Researcher: How does a binder cover exposed aromatic and aliphatic side chains while accommodating the positive charges among them? That is the problem at this largely helical site on a reverse transcriptase zinc-binding domain-containing protein from Sesamum.

The target sequence is: MFHPPGPKAGWSSLLLGAFKIPHHRFILWLAILGKLATLDKPWLHHLGTSCVLCSAATLESHDHLFFLCPFASSCLCEVQRLVRFHWPYRNWVTSVHWAARRWRGKHVVNASFRALLASLVYHVWQERNARAL

The starting minibinder, 91 residues long, is: SLSARQRRLMRRVMKGMSKEQIIEALEAAKVMFAIKGEDEDAIDEVLKIVKKSDGKSAEELEKEVEKVLKKYGVDEMDMEMVAETAVAVAQ

Here is the predicted structure of the unmutated complex.
């Protein structure tokens, strides 16, 4: 059974607070644009190409990193369960456009989706950077 | 506001993008506005400016884009990021 993320622990406010940090917003902007320095970029191939978050040795693209990777997928799965939301696409750009249409407005459910997307992107990117150093 | 390093990075990542790719990037930026609760109609007006941008300098485009974003009360950092994306069409 889904329990809404309302006043329990105040986590929705915590997630929105993290989004207020300018560096977090900048990272999210780059992710939305598909312009994070993922290892699938040709000028980065000398650093390796495989995702460091999972054991699948799969190319590190935005699609893999934020959607298909088992690490990111498990985080996304928990979010989807909490808000009774099913992510309908396996392509990052298409999913971003879908999210822009679906999560419009000020309804608490849509605000929760927005906060959780921002938090997911930042968490995944921070963990990837911590491992790749 | 964006730091000088962040602005240089934005310009670098936008370099070589086609007008169509810039339009797609601005459409995707609506997610950022939706997440922050800013009015997505501001992006639609910026898209109109970009689509009619032939012959305009980056400075002209920047001025037009910032005027629209200020009208909608867009946050300064978001305004800078949208403007850097939109003016790339003139490069």
């Amino acid at each position: 059974m889904f329990h809404p993320p309302g006043p329990k622990a105040g986590w929705s406010s915590l997630l929105l607070g993290a989004f207020k940090i300018p560096h977090h917003r900048f990272i999210l902007w780059l992710a939305i644009l598909g312009k994070l320095a993922t290892l699938d970029k040709p000028w980065l191939h000398h650093l390796g190409t495989s995702c460091v978050l999972c054991s699948a040795a799969t190319l590190e693209s935005h699609d893999h990193l934020f959607f298909l990777c088992p690490f990111a997928s498990s985080c996304l799965c928990e979010v989807q369960r909490l808000v009774r939301f099913h992510w309908p696409y396996r392509n990052w750009v298409t999913s971003v456009h879908w999210a822009a249409r679906r999560w419009r407005g000020k309804h608490v459910v849509n605000a929760s989706f927005r906060a959780l997307l921002a938090s997911l992107v930042y968490h995944v990117w921070q963990e990837r950077n911590a491992r790749a150093l | 506001s964006l730091s000088a390093r962040q602005r240089r990075l934005m310009r670098r990542v936008m370099k070589g993008m086609s007008k169509e790719q810039i339009i797609e990037a601005l459409e995707a930026a609506k997610v950022m506005f939706a997440i922050k609760g800013e009015d997505e109609d501001a992006i639609d007006e910026v898209l109109k400016i970009v689509k009619k941008s032939d012959g305009k300098s980056a400075e002209e485009l920047e001025k037009e884009v910032e005027k629209v974003l200020k009208k909608y009360g867009v946050d300064e950092m978001d305004m800078e990021m949208v403007a850097e994306t939109a003016v790339a069409v003139a490069q």

Modeller: All structures and binding effects here are computed, with none measured by experiment. Each design is compared with the working design, the best one so far.

Researcher: What happens with glutamine 6 to lysine, in the binder's first helix?

Modeller: It is predicted to diminish binding. Gln6 rests against the target's Phe26, but the lysine design has no reliable placement on the target, so the cause is unclear. Glutamine stays.

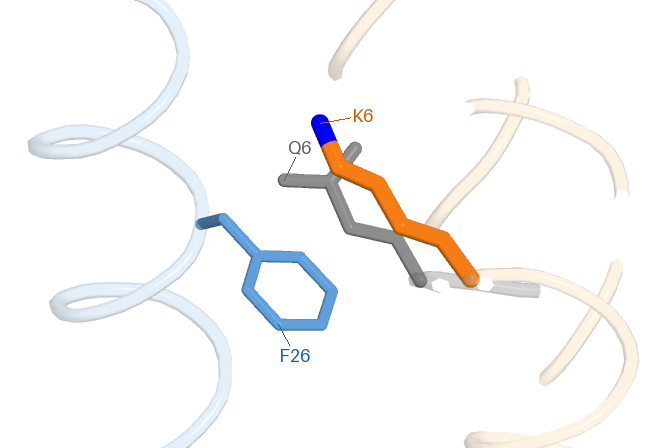
Glutamine 6 to lysine, overlaid on the earlier pose near target Phe26, with the old side chain gray, the new one orange and target residues blue. The close-ups each come from a single predicted structure, whose polar contacts are dashed; the text goes by what most predictions agree on, which may be fewer bonds.

Researcher: And valine 31 to isoleucine in helix 2, with threonine 85 to glutamate in helix 5?

Modeller: The pair is computed to be unfavorable and is dropped. Val31 contacts target Ala100, while Thr85 only grazes target Leu33. The new arrangement is uncertain, and either the extra bulk or a charge near a nonpolar surface could be responsible.

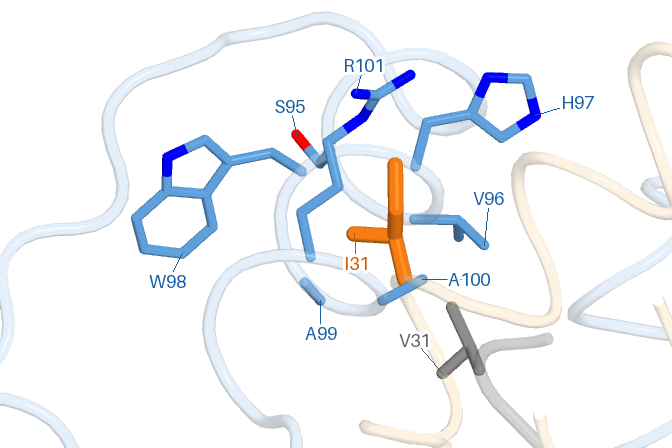
Valine 31 to isoleucine, overlaid on the earlier pose near target Val96, His97 and Ala100.

Researcher: What about alanine 28 to lysine, in helix 2?

Modeller: Predicted binding is reduced, so the starting design stands. Ala28 lies just within reach of the target's Ile32, Val96 and His97. A charge may suit that largely nonpolar patch poorly, though there is no dependable pose to confirm it.

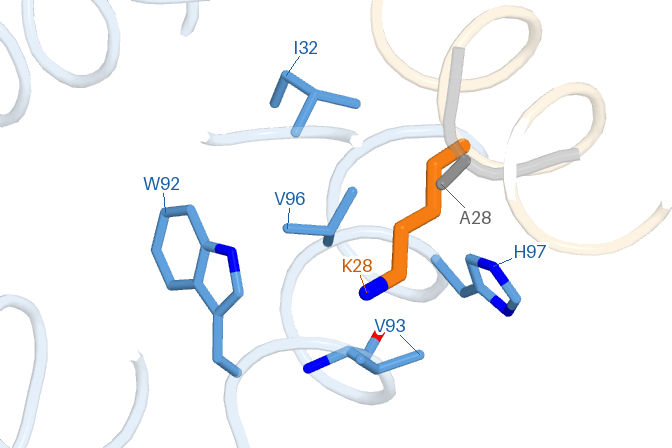
Alanine 28 to lysine, overlaid on the earlier pose near target Ile32, Val96 and His97.

Researcher: How do leucine 9 to tyrosine in helix 1 and alanine 25 to glutamine in helix 2 fare together?

Modeller: They are predicted to boost binding greatly, and both enter the working design. Where Leu9 leans on target Phe26, Tyr9 meets target Leu30 and Ala37 and hydrogen-bonds to the backbone of Lys35 and Ala37. Ala25 hardly reaches target Leu33, whereas Gln25 lies against it and hydrogen-bonds to its backbone.

Elsewhere, binder Phe33 gains contact with target Trp29, and binder Asp78 loses its salt bridge to target Arg25. Pairing with available backbone groups plausibly drives the gain, but neither edit can be credited alone.

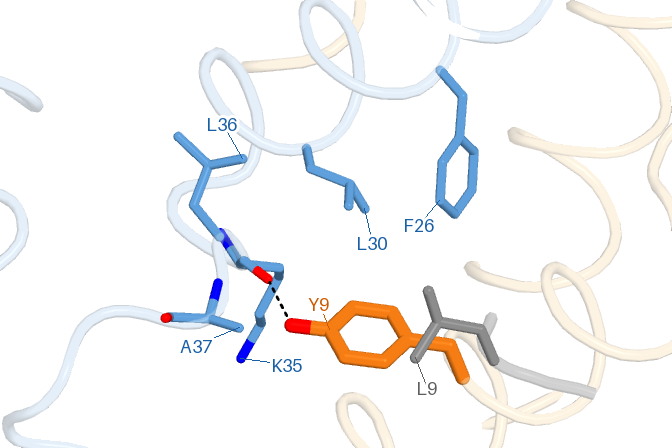
Leucine 9 to tyrosine, with target Phe26, Leu30, Lys35 and Ala37.

Researcher: What about glutamine 6 to glutamate, with methionine 77 to phenylalanine in helix 5?

Modeller: Predicted binding is essentially unchanged, and neither edit is kept. Glu6 retains glutamine's contact with target Phe26. Phe77 touches target Arg25 and Phe26, as methionine does, and adds Trp29. Either that addition is worth little or the edits offset each other.

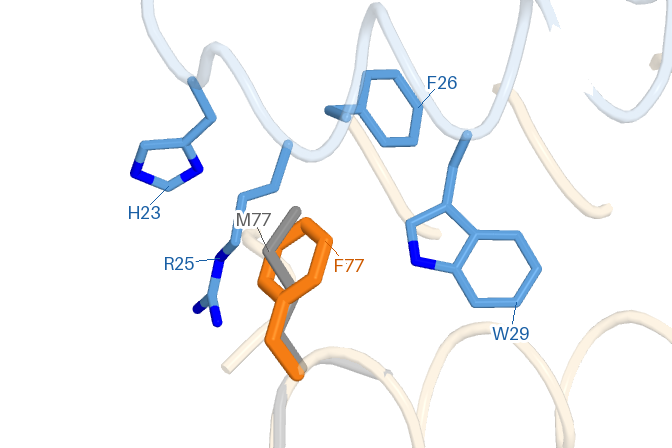
Methionine 77 to phenylalanine near target Arg25, Phe26 and Trp29, with the old binder overlaid on the new pose.

Researcher: And alanine 29 to tyrosine with valine 31 to phenylalanine, both in helix 2?

Modeller: That design is strongly disfavored by the calculation and is set aside. Ala29 sits against target Trp29, and Val31 against target Ile32, Val96 and Ala100. Two large rings may overcrowd this close-fitting face, but their placement is uncertain and their effects cannot be separated.

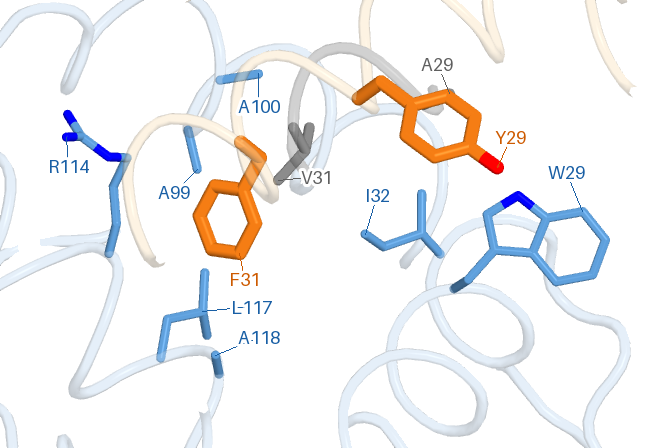
Valine 31 to phenylalanine and alanine 29 to tyrosine, with target Trp29, Ile32 and Ala100.

Researcher: What does alanine 28 to leucine do?

Modeller: Predicted binding is improved, and Leu28 joins the working design. Alanine only brushes target Ile32 and His97, while leucine settles against target Leu33. Given the lysine result, this position seems to reward added reach when the side chain is nonpolar.

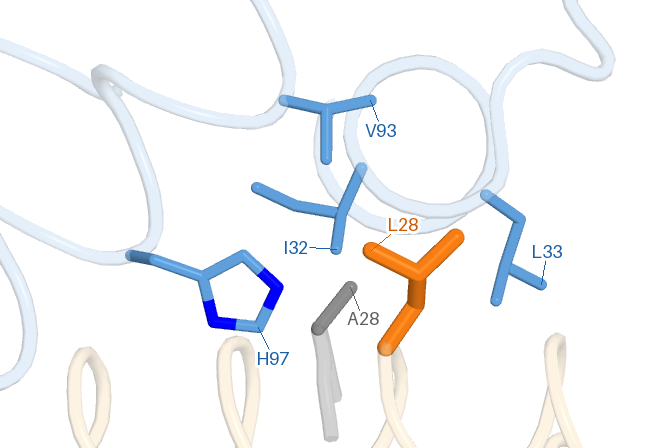
Alanine 28 to leucine, with target Ile32, Leu33, Val93 and His97.

Researcher: And leucine 2 to phenylalanine, in the binder's opening loop?

Modeller: It is computed to be unfavorable, so leucine remains. Leu2 touches target Phe26, and the ring extends that to Pro22 and Arg25. However, binder Tyr9 loses its hydrogen bond and packing with target Ala37, and binder Val13 loses its backbone hydrogen bond to target Lys35. The added contact may come at the expense of the hold on that target loop.

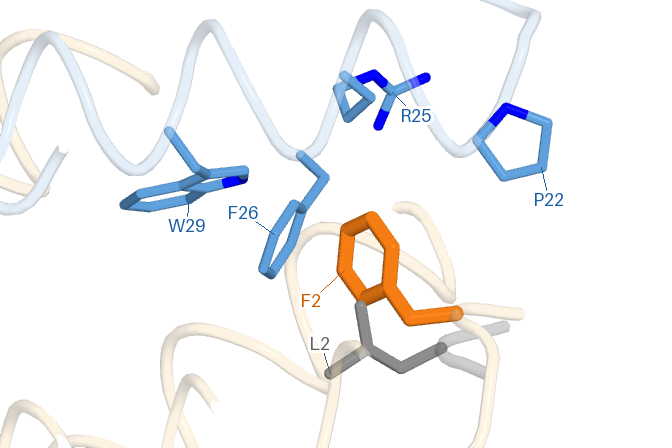
Leucine 2 to phenylalanine, with target Pro22, Arg25, Phe26 and Trp29.

Researcher: What about methionine 17 to valine, in the loop after helix 1?

Modeller: Predicted binding is sharply reduced, and methionine stays. Met17 lies along target Lys35. A short, branched valine may be unable to reach the lysine's hydrocarbon stem, although the new pose is too uncertain to show this.

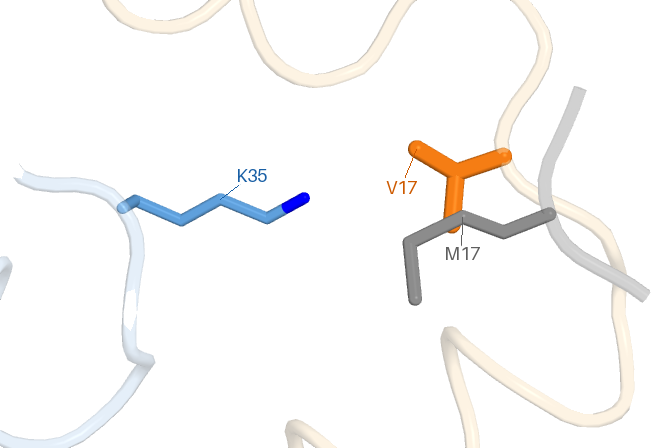
Methionine 17 to valine, with target Lys35.

Researcher: How about glutamine 6 to aspartate, with aspartate 78 to serine in helix 5?

Modeller: Together they are predicted to diminish binding greatly and are discarded. Asp6 still touches target Phe26. In the working design, Asp78 again forms a salt bridge with target Arg25, and it both touches and hydrogen-bonds to target Trp29. Ser78 makes no lasting contact. That loss is the likelier cause, but the edit at position 6 may contribute.

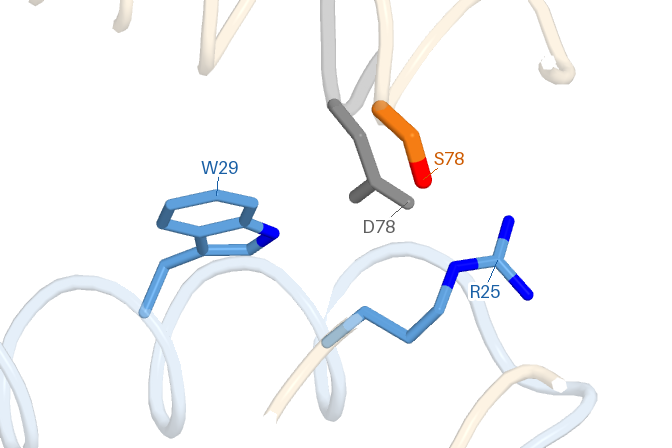
Aspartate 78 to serine, with target Arg25 and Trp29.

Researcher: What comes of lysine 36 to valine, in helix 2?

Modeller: It is favored by the calculation and carried forward. Both side chains contact target Phe19 and Arg25, but lysine puts a positive charge beside the arginine. Valine removes that charge, and binder Glu38 gains a salt bridge to the same arginine. Relieving repulsion while preserving packing probably explains the benefit.

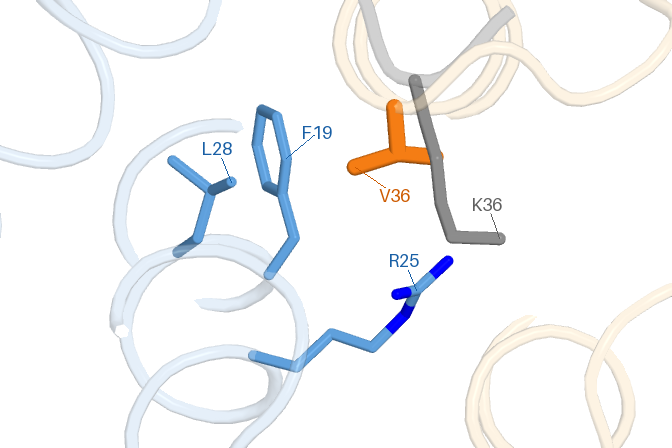
Lysine 36 to valine, with target Phe19, Arg25 and Leu28.

Researcher: And alanine 29 to leucine?

Modeller: This edit is predicted to diminish binding, so alanine stays. Leucine keeps the contact with target Trp29 and adds Leu33, but binder Gln25 loses its hydrogen bond to that residue's backbone, and binder Met14 leaves target Lys35. As the earlier design containing Tyr29 also suggests, there may be little room here.

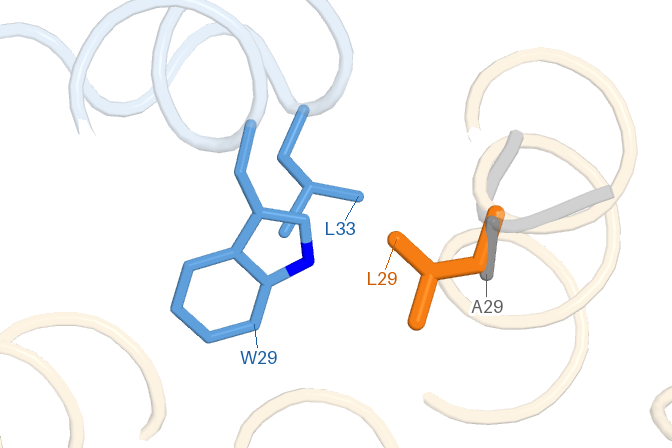
Alanine 29 to leucine, with target Trp29 and Leu33.

Researcher: What about alanine 34 to glycine, further along helix 2?

Modeller: It is computed to be highly unfavorable and is not adopted. Ala34 touches target Ala100, and its backbone hydrogen-bonds to target Arg114. Glycine removes the methyl group and may loosen the helix, though no trustworthy pose is available to support that reading.

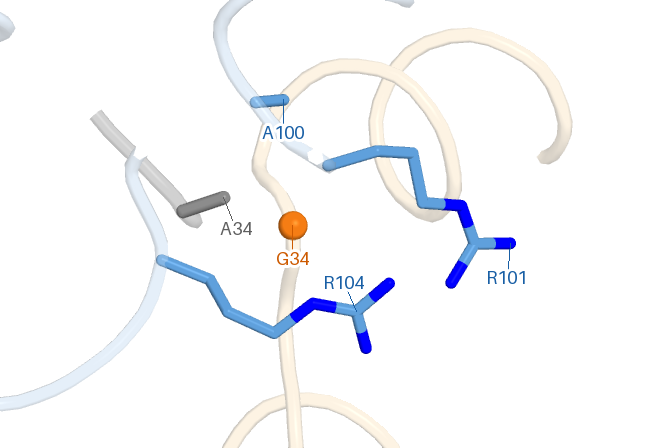
Alanine 34 to glycine, overlaid on the earlier pose near target Ala100, Arg101 and Arg104.

Researcher: And alanine 34 to glutamate, with methionine 77 to serine?

Modeller: Predicted binding is greatly reduced, and neither is retained. Glu34 keeps the backbone hydrogen bond to target Arg114 but loses contact with Ala100. Met77 spans target Pro22, Arg25 and Phe26, whereas serine only skims Arg25. Lost nonpolar contact at either position could account for the result.

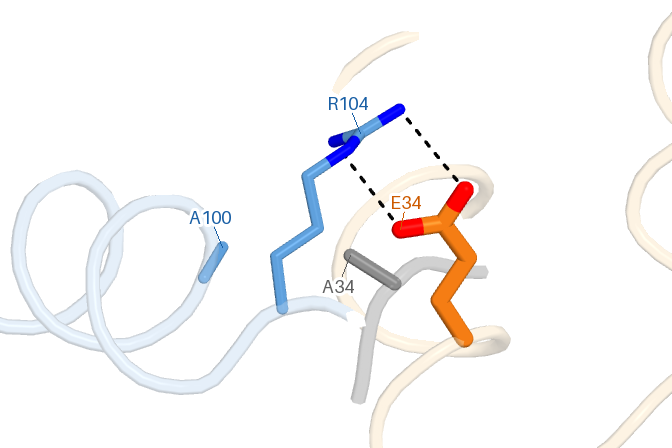
Alanine 34 to glutamate, with target Ala100 and Arg104.

Researcher: What happens with glutamate 38 to aspartate, in the loop after helix 2?

Modeller: It is strongly disfavored by the calculation, so glutamate stays. Both acids form a salt bridge with target Arg25, although binder Met14 loses contact with target Lys35 after the edit. The shorter side chain might strain the fit, but the contacts do not explain so large an effect.

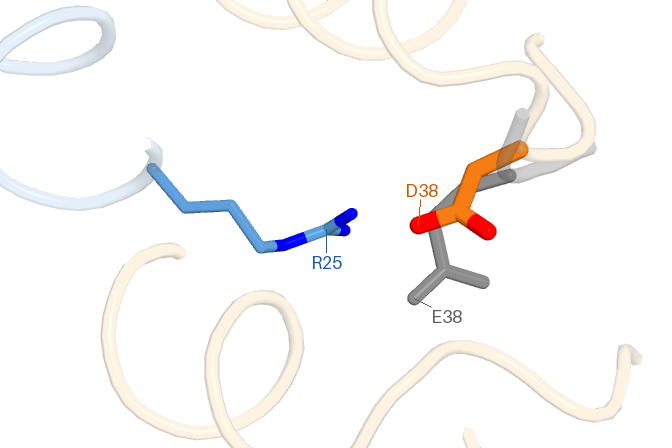
Glutamate 38 to aspartate, with target Arg25.

Researcher: And valine 36 to aspartate?

Modeller: That is computed to be unfavorable, and valine remains. Aspartate gives up target Phe19 and Arg25 for a glancing contact with Lys106, and the binder shifts. New contacts appear, including a hydrogen bond from binder Glu24 to target His97, but binder Met14, Leu28 and Val31 part from target Lys35, Leu33 and Ile32, respectively. Position 36 seems to prefer a nonpolar side chain to either charge.

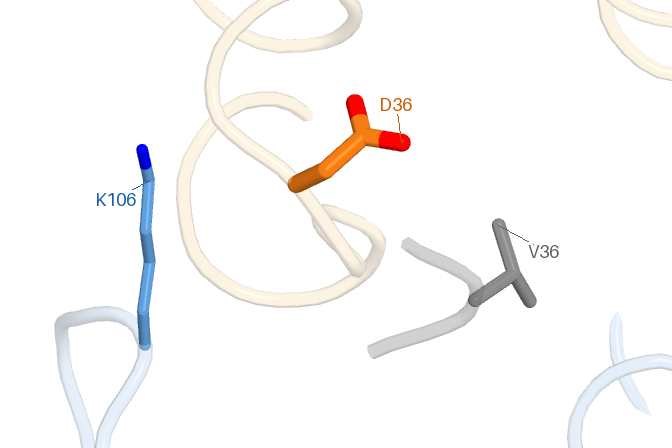
Valine 36 to aspartate near target Lys106, with the old binder overlaid on the new pose.

Researcher: Which design is best overall?

Modeller: The one combining leucine 9 to tyrosine, alanine 25 to glutamine, alanine 28 to leucine and lysine 36 to valine. Its predicted binding is greatly improved over the start, and its interface is modelled with confidence.

Its sequence is: SLSARQRRYMRRVMKGMSKEQIIEQLELAKVMFAIVGEDEDAIDEVLKIVKKSDGKSAEELEKEVEKVLKKYGVDEMDMEMVAETAVAVAQ

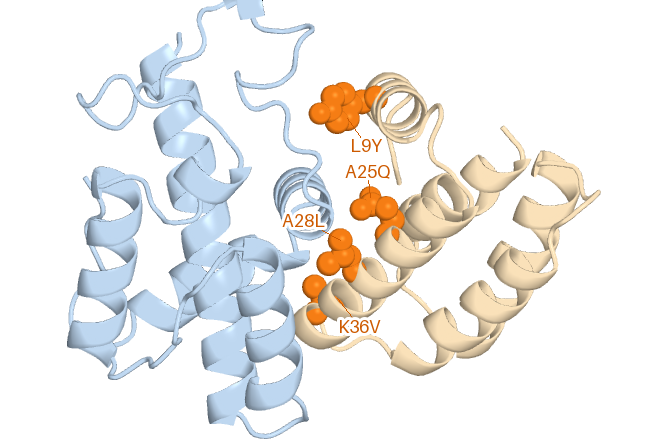
The whole final complex, with the target pale blue, the binder pale orange and side chains that differ from the start as orange spheres.

Researcher: What does this target want from a binder?

Modeller: The predictions favor a nonpolar face bordered by well-placed polar groups. Binder Leu28, Val31, Met32, Phe33 and Ile35 cover the surface around target Trp29, Ile32 and Leu33. Binder Met77 and Met81 cover target Phe26, and the long Met17 lies against target Lys35. Tyrosine at binder position 9 and glutamine at 25, favored as a pair, hydrogen-bond to the target's backbone. Around target Arg25, the preferred arrangement has acids at binder positions 38, 75 and 78, specifically glutamate at 38, with nonpolar valine at 36.

The predictions also favor alanine at binder positions 29 and 34. They argue against bulk at 29, glycine at 34, lysine at 6 or 28, valine at 17 and either charge at 36. Extra contact, as with binder Phe2 or Leu29, appears to be a poor trade when it costs existing hydrogen bonds to the target's backbone.